# Reading a minibinder interface on a Fusobacterium cytoplasmic protein

Target sequence: MREAKLNSEIKTMRIKDSGKTKEEALGKIFASFRRKVQTEITGVIVKLEPLETYLLDIKEEKKIERFLELFMPREKTIYHIEMEIEYEVKYIKL

Starting binder sequence: MLLLLRAFVHAFENNDDGLDILAMFAMFYFKKAKREGVDPKALKKVARRLTKAARGAVKRHKAGGRTFTPEQAAIIEKLLNYLEQQ

Computed backbone of the complex, before any changes:
């Protein structure tokens, strides 16, 4: 590496995920955020800082679960969440 | 705000990698929630949950035979120290 230039960008990303609770869906989104940023950034990420987040959509999907009780079905809810995350990333290109 | 913080509890409970990134976000949003006047009792409660979840995630990461880089460890420790002061 002959030149270690620190690049700094402000970017946005839309991420969707789902879960049995809103907390689970959001947790999955945040857990995957770094992997998704790494896909878009070629190089070594030095700093990754969120600036703003926007909750774009929440959808409820109701399903009837008949797994163990064929005569007494259970209703369960699946939450689908989409977020937009505005972030600052500092990285060094390799 | 509290919904986002509880989401980080979930993220720590269900992940043992990428913990430096999770810690950065959790710390950022905890500070934001405090600045925005979220109920102090609720913040104290979620701080305890975050601390427990993050320490659990660290333990699972180490149990997997993995180590943190010094930079990663510093970020995670900064979160834990911050939360203990809440």
């Amino acid at each position: 590496m002959r030149e270690a230039k620190l690049n700094s960008e402000i970017k946005t990303m839309r991420i969707k995920d789902s879960g049995k609770t809103k907390e689970e869906a959001l947790g999955k989104i945040f857990a995957s955020f770094r992997r998704k940023v790494q896909t878009e950034i070629t190089g070594v990420i030095v700093k990754l800082e969120p600036l703003e987040t926007y909750l774009l959509d929440i959808k409820e999907e109701k399903k009837i679960e008949r797994f163990l009780e064929l005569f007494m079905p259970r209703e369960k809810t699946i939450y689908h969440i989409e977020m937009e995350i505005e972030y600052e990333v500092k990285y060094i290109k390799l | 705000m509290l919904l986002l913080l509880r989401a980080f509890v979930h993220a720590f409970e269900n992940n043992d990698d990428g913990l430096d990134i999770l810690a950065m976000f959790a710390m950022f949003y905890f500070k934001k929630a405090k600045r925005e006047g979220v109920d102090p009792k609720a913040l104290k409660k979620v701080a305890r949950r975050l601390t427990k979840a993050a320490r659990g995630a660290v333990k699972r990461h180490k149990a997997g035979g993995r180590t943190f880089t010094p930079e990663q460890a510093a970020i995670i420790e900064k979160l834990l120290n911050y939360l203990e002061q809440q």

The target is a cytoplasmic protein from Fusobacterium, or possibly one domain of it. Its site combines a helical stretch, from Lys22 to Arg34, with strand residues including Leu48 to Thr53, Met83 and Ile85. The binder is an 86-residue minibinder. Its first helix lies along the target's helix, while its second reaches across to the strands.

All structures and binding effects here are computed predictions, with no experimental measurement behind them. Each step mutates the best design so far and is compared with it, and mutations carry forward only when they bring a predicted gain.

## 1. Positions 10 and 21

Asparagine in place of His10, together with aspartate in place of Ile21, is expected to reduce affinity. In the starting binder, His10 on the first helix rests against the target's Glu23 and Glu24, and Ile21 on the second meets the target's Arg34. The variant cannot be placed reliably, so its contacts are unknown. Shorter polar side chains may give up useful packing, but the two effects cannot be separated.

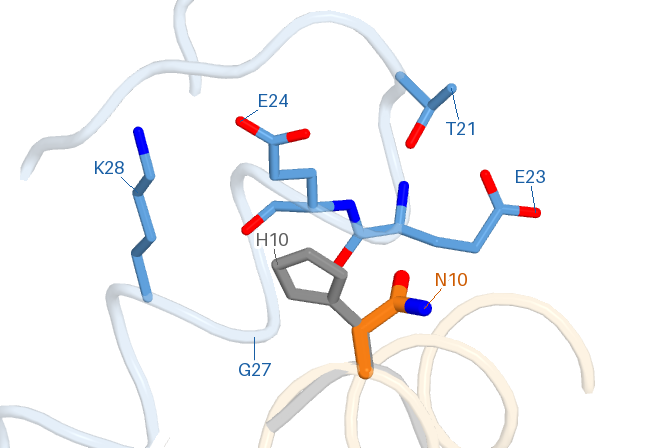
Asparagine (orange) in place of His10 (gray), overlaid on the earlier pose, with target residues including Glu23, Glu24 and Gly27 in blue. Dashes in these pictures mark polar contacts in a single prediction; the description keeps to bonds found in a majority of the models.

## 2. Position 7

Histidine in place of Ala7 leaves predicted affinity about the same. The alanine, on the first helix, touches the target's Glu23 and Leu26, whereas histidine keeps only Glu23. The binder shifts, presumably to fit the ring. Its Leu3 loses the target's Lys22 and its Leu4 loses Leu26 and Phe30, while its Phe28 gains the target's Thr53.

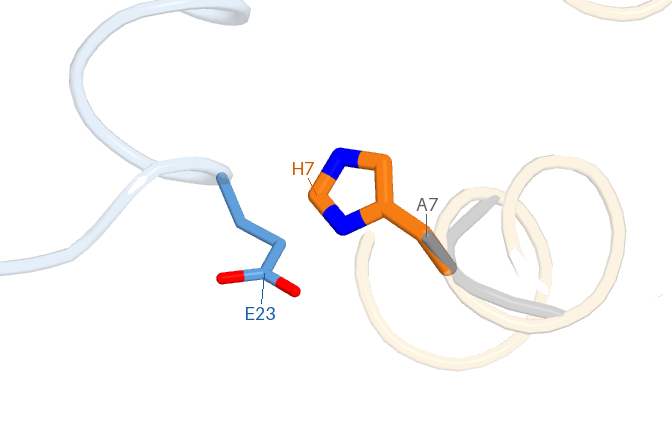
Histidine in place of Ala7 beside the target's Glu23, with the old binder overlaid on the new pose.

## 3. Position 4

With valine in place of Leu4, the design comes out level in the prediction. Leucine reaches from the first helix to the target's Leu26 and Phe30, and the shorter valine reaches only Phe30. The binder's Tyr29 also picks up Phe30, which may offset the lost contact.

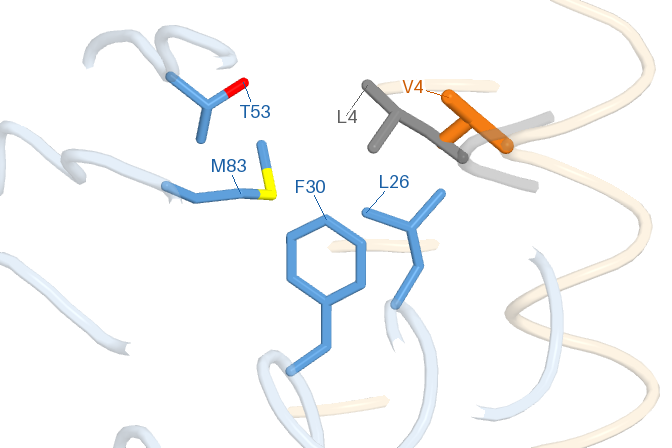
Valine in place of Leu4, with the target's Leu26, Phe30, Thr53 and Met83.

## 4. Position 28

Arginine in place of Phe28 is expected to enhance affinity, and it carries forward. The phenylalanine, on the second helix, lies against the target's strand at Pro50 and Leu51. Arginine still leans on Leu51, and adds a hydrogen bond to that residue's backbone and a salt bridge with the target's Glu52. It probably suits this acidic strand because its long stem provides packing while its charged tip makes polar bonds that a phenyl ring cannot.

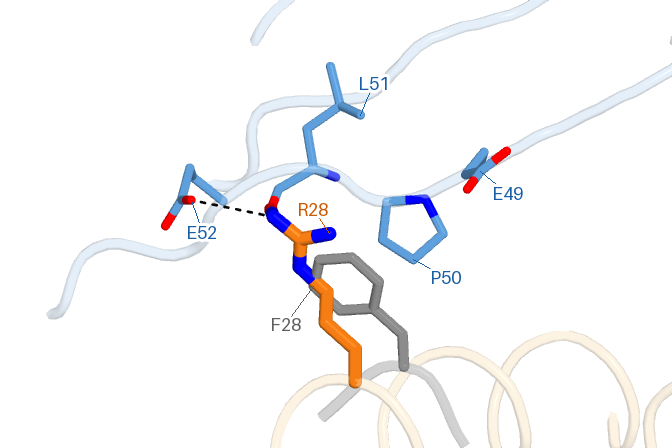
Arginine in place of Phe28, with the target's Glu49, Pro50, Leu51 and Glu52.

## 5. Positions 11 and 36

Glycine in place of Ala11 and serine in place of Glu36 give a predicted loss. Ala11, on the first helix, sits against the target's Gly27, and without the methyl group that contact nearly vanishes. Position 36, on the second helix, has no lasting target contact with either residue. The missing methyl, or glycine's weaker preference for helices, is thus a plausible cause, though neither mutation is tested alone.

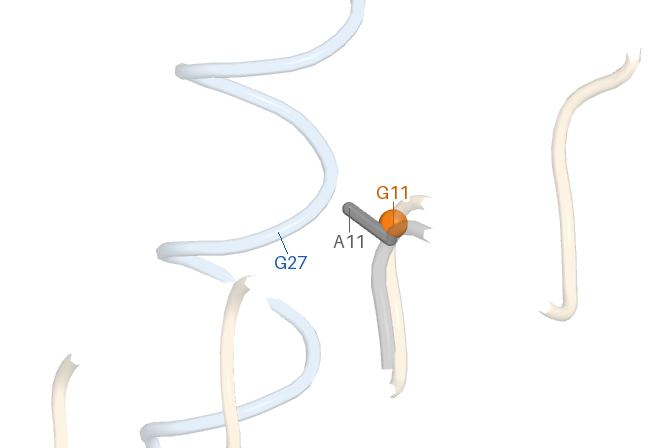
Glycine in place of Ala11, with the target's Gly27.

## 6. Positions 25 and 28

A design with arginine in place of Phe25 and asparagine in place of Arg28 is expected to be a much weaker binder. In the best design so far, Phe25 on the second helix nestles among the target's Phe30, Phe33, Pro50, Thr53 and Ile85. No dependable binding mode emerges for the variant. A charge is probably costly in that largely nonpolar pocket, and asparagine cannot reproduce Arg28's salt bridge, so both mutations may contribute.

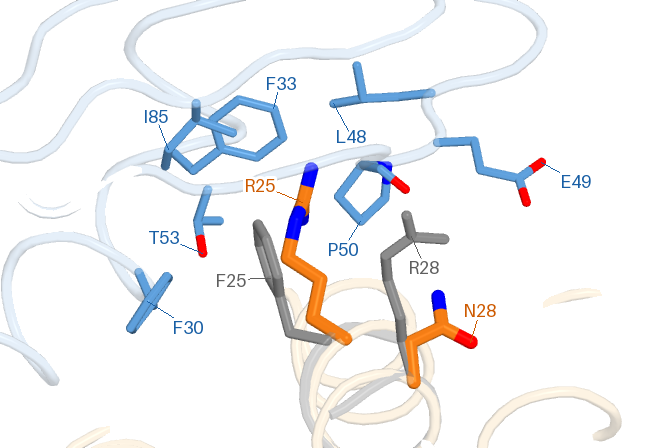
Arginine in place of Phe25 and asparagine in place of Arg28, overlaid on the earlier pose near the target's Phe30, Phe33, Pro50 and Ile85.

## 7. Positions 3 and 4

Valine in place of Leu3 and histidine in place of Leu4 make little predicted difference. Leu3 spans the target's Lys22, Glu23 and Leu26, of which valine retains only Glu23. Histidine takes over Leu4's contact with the target's Phe30, and the binder's His10 loses touch with Glu23. This end of the first helix appears to tolerate some loss of packing.

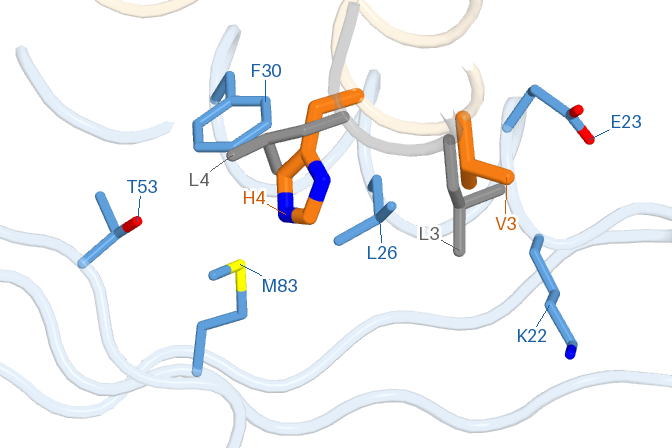
Valine in place of Leu3 and histidine in place of Leu4, with the target's Lys22, Glu23, Leu26 and Phe30.

## 8. Positions 3 and 28

Histidine in place of Leu3, paired with tyrosine in place of Arg28, comes out far behind in the prediction. The variant's position on the target is uncertain. Histidine may fit poorly where leucine meets the target's Lys22, Glu23 and Leu26, and tyrosine has no positive charge to offer the target's Glu52. The pairing does not show which matters more.

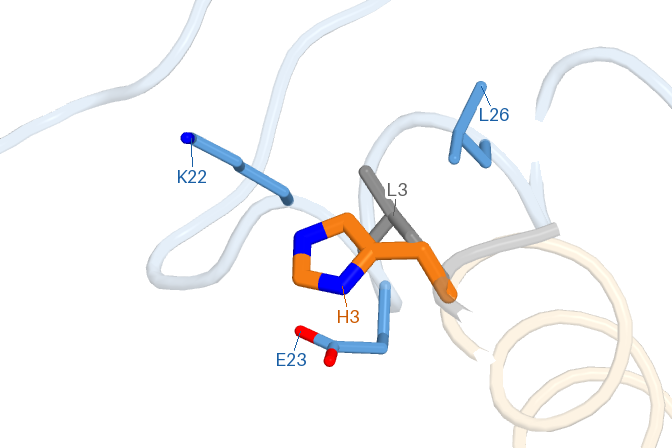
Histidine in place of Leu3, with the target's Lys22, Glu23 and Leu26.

## 9. Position 21

Threonine in place of Ile21 is predicted to bind about as tightly. Isoleucine contacts the target's Phe33, Arg34 and Leu48. Threonine keeps Phe33, gives up Leu48 and forms a hydrogen bond to Arg34, so a polar bond seems to make up for the reduced nonpolar surface.

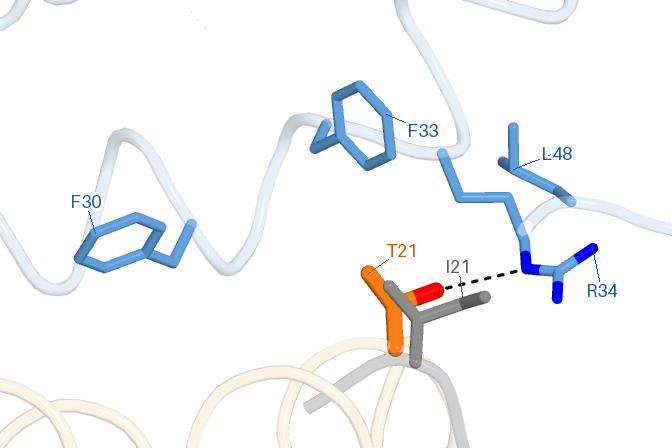
Threonine in place of Ile21, with the target's Phe30, Phe33, Arg34 and Leu48.

## 10. Positions 25 and 28

Tryptophan in place of Phe25 and phenylalanine in place of Arg28 bring no clear predicted change. Tryptophan contacts the same pocket residues as Phe25, while phenylalanine at 28 loses arginine's polar bonds and only grazes the target's Leu51. Elsewhere, the binder's Asn15 gains the target's Ala31, and its Met24 loses the target's Pro50. Since arginine outperforms phenylalanine in step 4, the larger ring at 25 may be compensating, although this step cannot establish that.

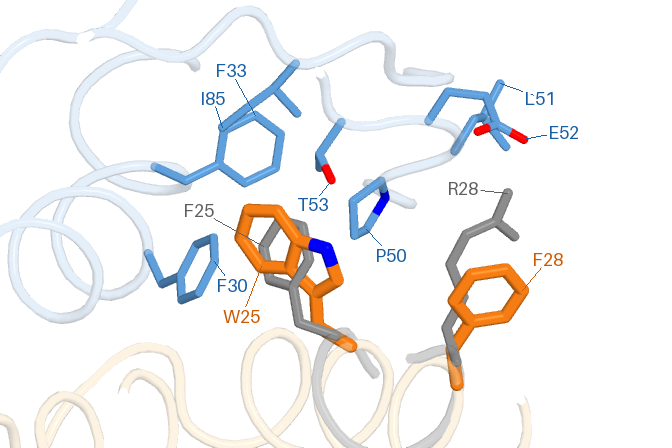
Tryptophan in place of Phe25 and phenylalanine in place of Arg28, with the target's Phe30, Phe33, Pro50 and Leu51.

## 11. Position 10

With threonine in place of His10, the design is predicted to bind more weakly. Histidine covers both Glu23 and Glu24 of the target, whereas threonine meets only Glu24. Reduced coverage may play a part, but it is an incomplete explanation, because His10 loses the same contact in step 7 at no evident cost.

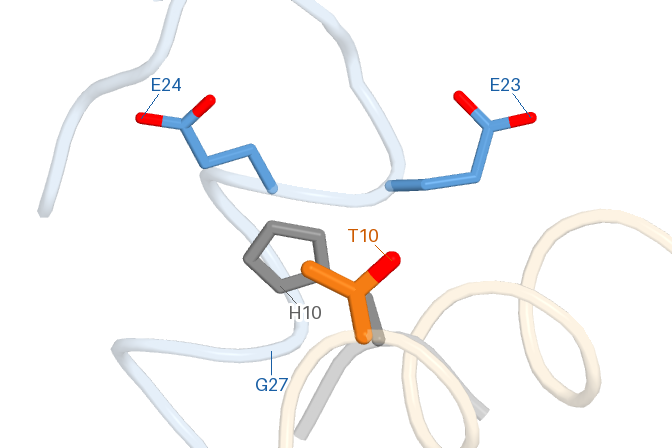
Threonine in place of His10, with the target's Glu23, Glu24 and Gly27.

## 12. Position 29

Leucine in place of Tyr29 is roughly neutral in the prediction. The tyrosine, on the second helix, rests on the target's Thr53 and hydrogen bonds to both its side chain and its backbone. Leucine makes no persistent target contact. Those bonds apparently add little net benefit, perhaps because water can satisfy the same groups.

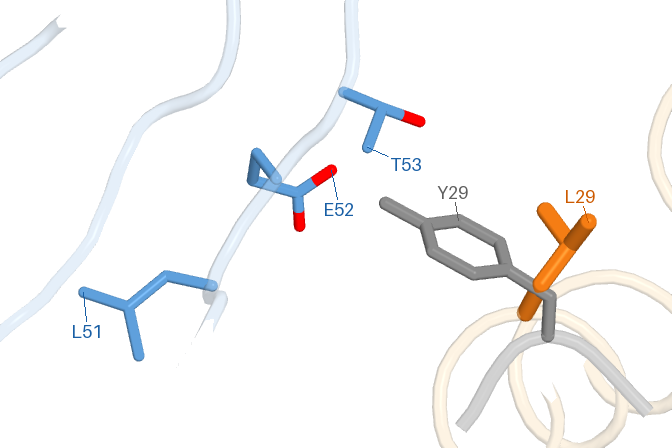
Leucine in place of Tyr29, with the target's Leu51, Glu52 and Thr53.

## 13. Position 11

Leucine in place of Ala11 is expected to reduce affinity sharply. Alanine faces the target's Gly27, whose lack of a side chain lets the helices approach closely. The leucine variant yields no trustworthy complex, most likely because its bulk holds the helices apart. Here the effect belongs to position 11 alone.

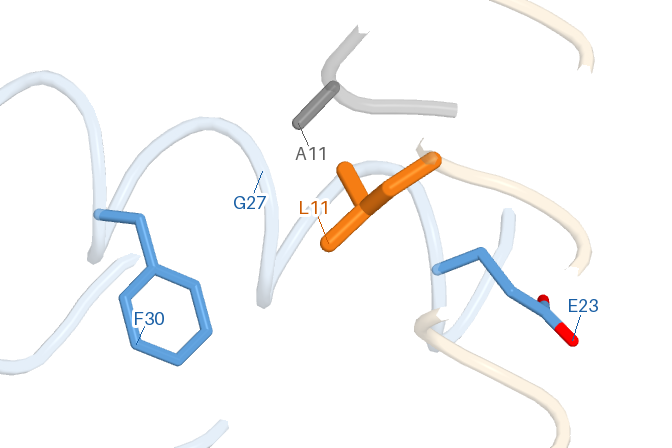
Leucine in place of Ala11, with the target's Glu23, Gly27 and Phe30.

## 14. Positions 11 and 21

Glutamate in place of Ala11 and methionine in place of Ile21 produce a large predicted loss. The variant has no well-defined placement, so it is unclear whether methionine could keep isoleucine's contacts with the target's Phe33, Arg34 and Leu48. Step 13 makes glutamate the likelier cause, since it brings both bulk and charge to the tight space over the target's Gly27.

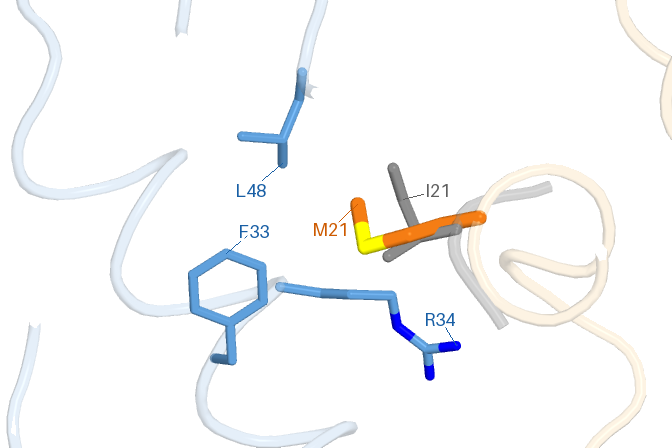
Methionine in place of Ile21, with the target's Phe33, Arg34 and Leu48.

## 15. Positions 7 and 29

Glycine in place of Ala7 and isoleucine in place of Tyr29 come out far ahead in the prediction, and both join Arg28 in the best design so far. Where alanine leans on the target's Leu26, glycine lightly brushes Glu23, Leu26, Gly27 and Phe30. Isoleucine gives up tyrosine's hydrogen bonds and only skims the target's Thr53. The binder's Leu4 gains the target's Met83, while its Arg28 loses the backbone bond to Leu51.

These contacts do not readily explain so large a gain. Smaller side chains may let the helices settle better against the target, but neither mutation can take the credit alone.

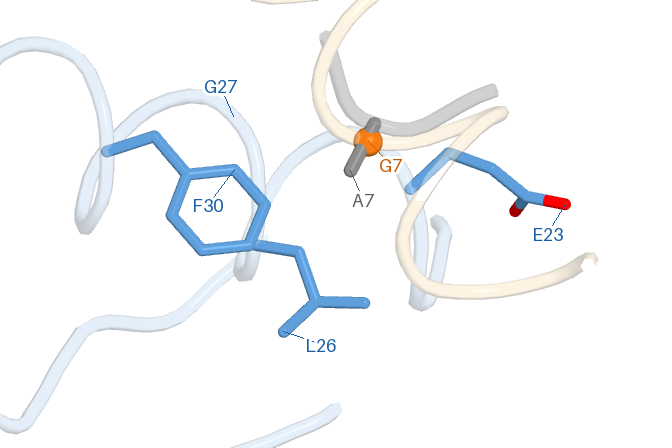
Glycine in place of Ala7, with the target's Glu23, Leu26, Gly27 and Phe30.

## 16. Positions 8 and 24

With alanine in place of Phe8 and glutamine in place of Met24, the design is predicted to bind more tightly, and both mutations are kept. Phe8, on the first helix, lies against the target's Phe30, which alanine scarcely reaches. On the second helix, glutamine preserves methionine's contacts with the target's Glu49 and Pro50. The binder's Arg28 regains its bond to the Leu51 backbone and its Ile29 now meets Phe30, while its Leu4 and Ile21 lose Phe30 and Phe33, respectively.

Removing the ring may allow repacking around the target's Phe30, and an amide may suit the polar surroundings of Glu49. Either could underlie the gain.

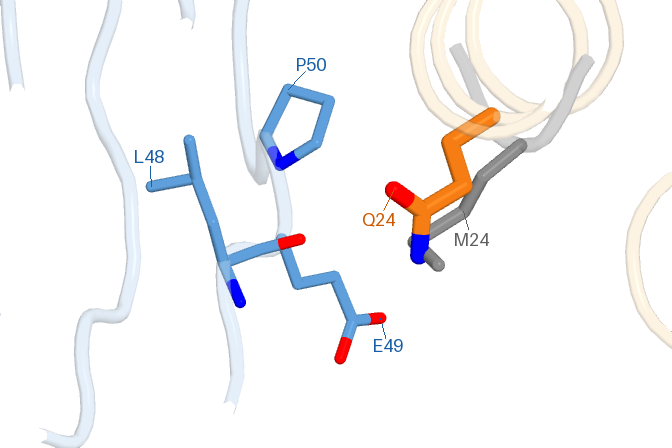
Glutamine in place of Met24, with the target's Leu48, Glu49 and Pro50.

## 17. Position 10

Valine in place of His10 leaves expected affinity essentially unchanged. Valine keeps the target's Glu23 and loses Glu24, while the binder's Ile21 gains the target's Phe33 and Pro50. The similarly shaped threonine falls behind in step 11, so size alone seems not to decide the matter. Valine's nonpolar surface may help, or the mutations adopted since may make the position more forgiving.

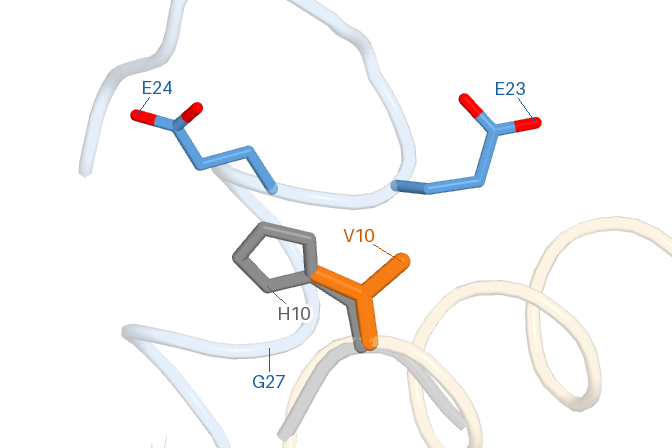
Valine in place of His10, with the target's Glu23, Glu24 and Gly27.

## 18. Position 22

Isoleucine in place of Leu22 comes out about even in the prediction. Leucine extends from the second helix to the target's Phe30, whereas its isomer makes only a glancing contact with Ala31. The binder's Ile21 recovers the target's Phe33, possibly balancing the change.

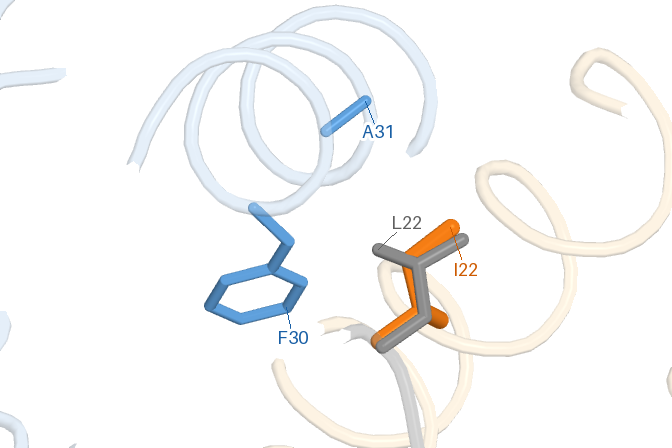
Isoleucine in place of Leu22, with the target's Phe30 and Ala31.

## 19. Positions 4 and 11

Tyrosine in place of Leu4 and lysine in place of Ala11 are expected to make a far weaker binder. Leu4 contacts the target's Leu26 and Met83, and Ala11 still faces its Gly27. The variant's arrangement is too uncertain to assign new contacts. Crowding by lysine would agree with steps 13 and 14, though the tyrosine may also contribute.

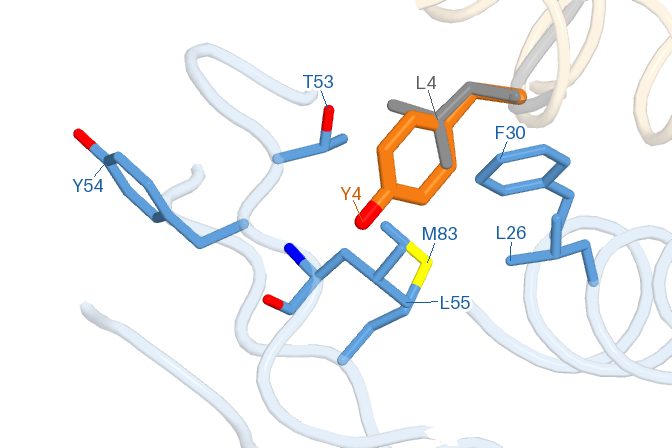
Tyrosine in place of Leu4, overlaid on the earlier pose near the target's Leu26, Phe30 and Met83.

## The best design and what the target wants

The best design overall comes from step 16 and is predicted to bind far more tightly than the start. It differs by carrying Gly7, Ala8, Gln24, Arg28 and Ile29.

Final binder sequence: MLLLLRGAVHAFENNDDGLDILAQFAMRIFKKAKREGVDPKALKKVARRLTKAARGAVKRHKAGGRTFTPEQAAIIEKLLNYLEQQ

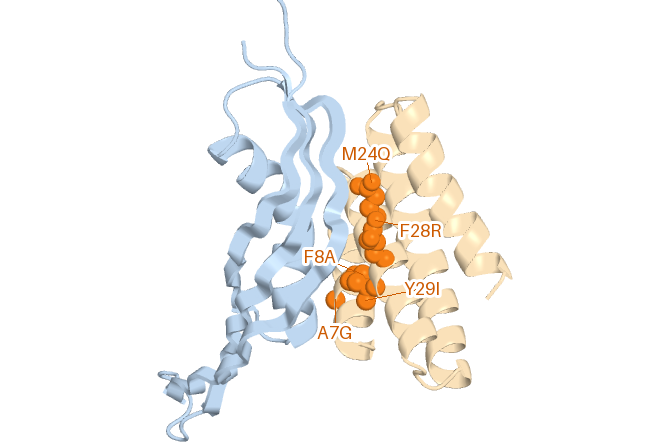
The whole final complex, with the target in pale blue, the binder in pale orange and side chains that differ from the start as orange spheres.

On the binder's first helix, the predictions favor small side chains facing the target's Gly27 and Phe30. Alanine at 11 is the clearest preference, while Gly7 and Ala8 each have support only as part of a pair. Around them, Leu3 and Leu4 cover the target's Leu26, Arg6 forms a salt bridge with the target's Glu23, and position 10 accepts histidine or, in the final design, valine.

On the second helix, the predictions favor an aromatic ring at 25, in the pocket lined by the target's Phe30, Phe33, Pro50, Thr53 and Ile85. They also favor arginine at 28, which in the final design pairs with the target's Glu49 and hydrogen bonds to the backbone of Pro50 and Leu51. The binder's Leu22 and Ile29 supply aliphatic contact with Phe30, and its Asp20 and Lys32 form salt bridges with the target's Arg34 and Glu52, respectively. Position 21 accepts isoleucine or threonine.

Above all, the predictions argue against anything larger than alanine at 11. They also disfavor threonine at 10 and, on the less direct evidence of paired mutations, glycine at 11, a charge at 25, and asparagine or tyrosine at 28.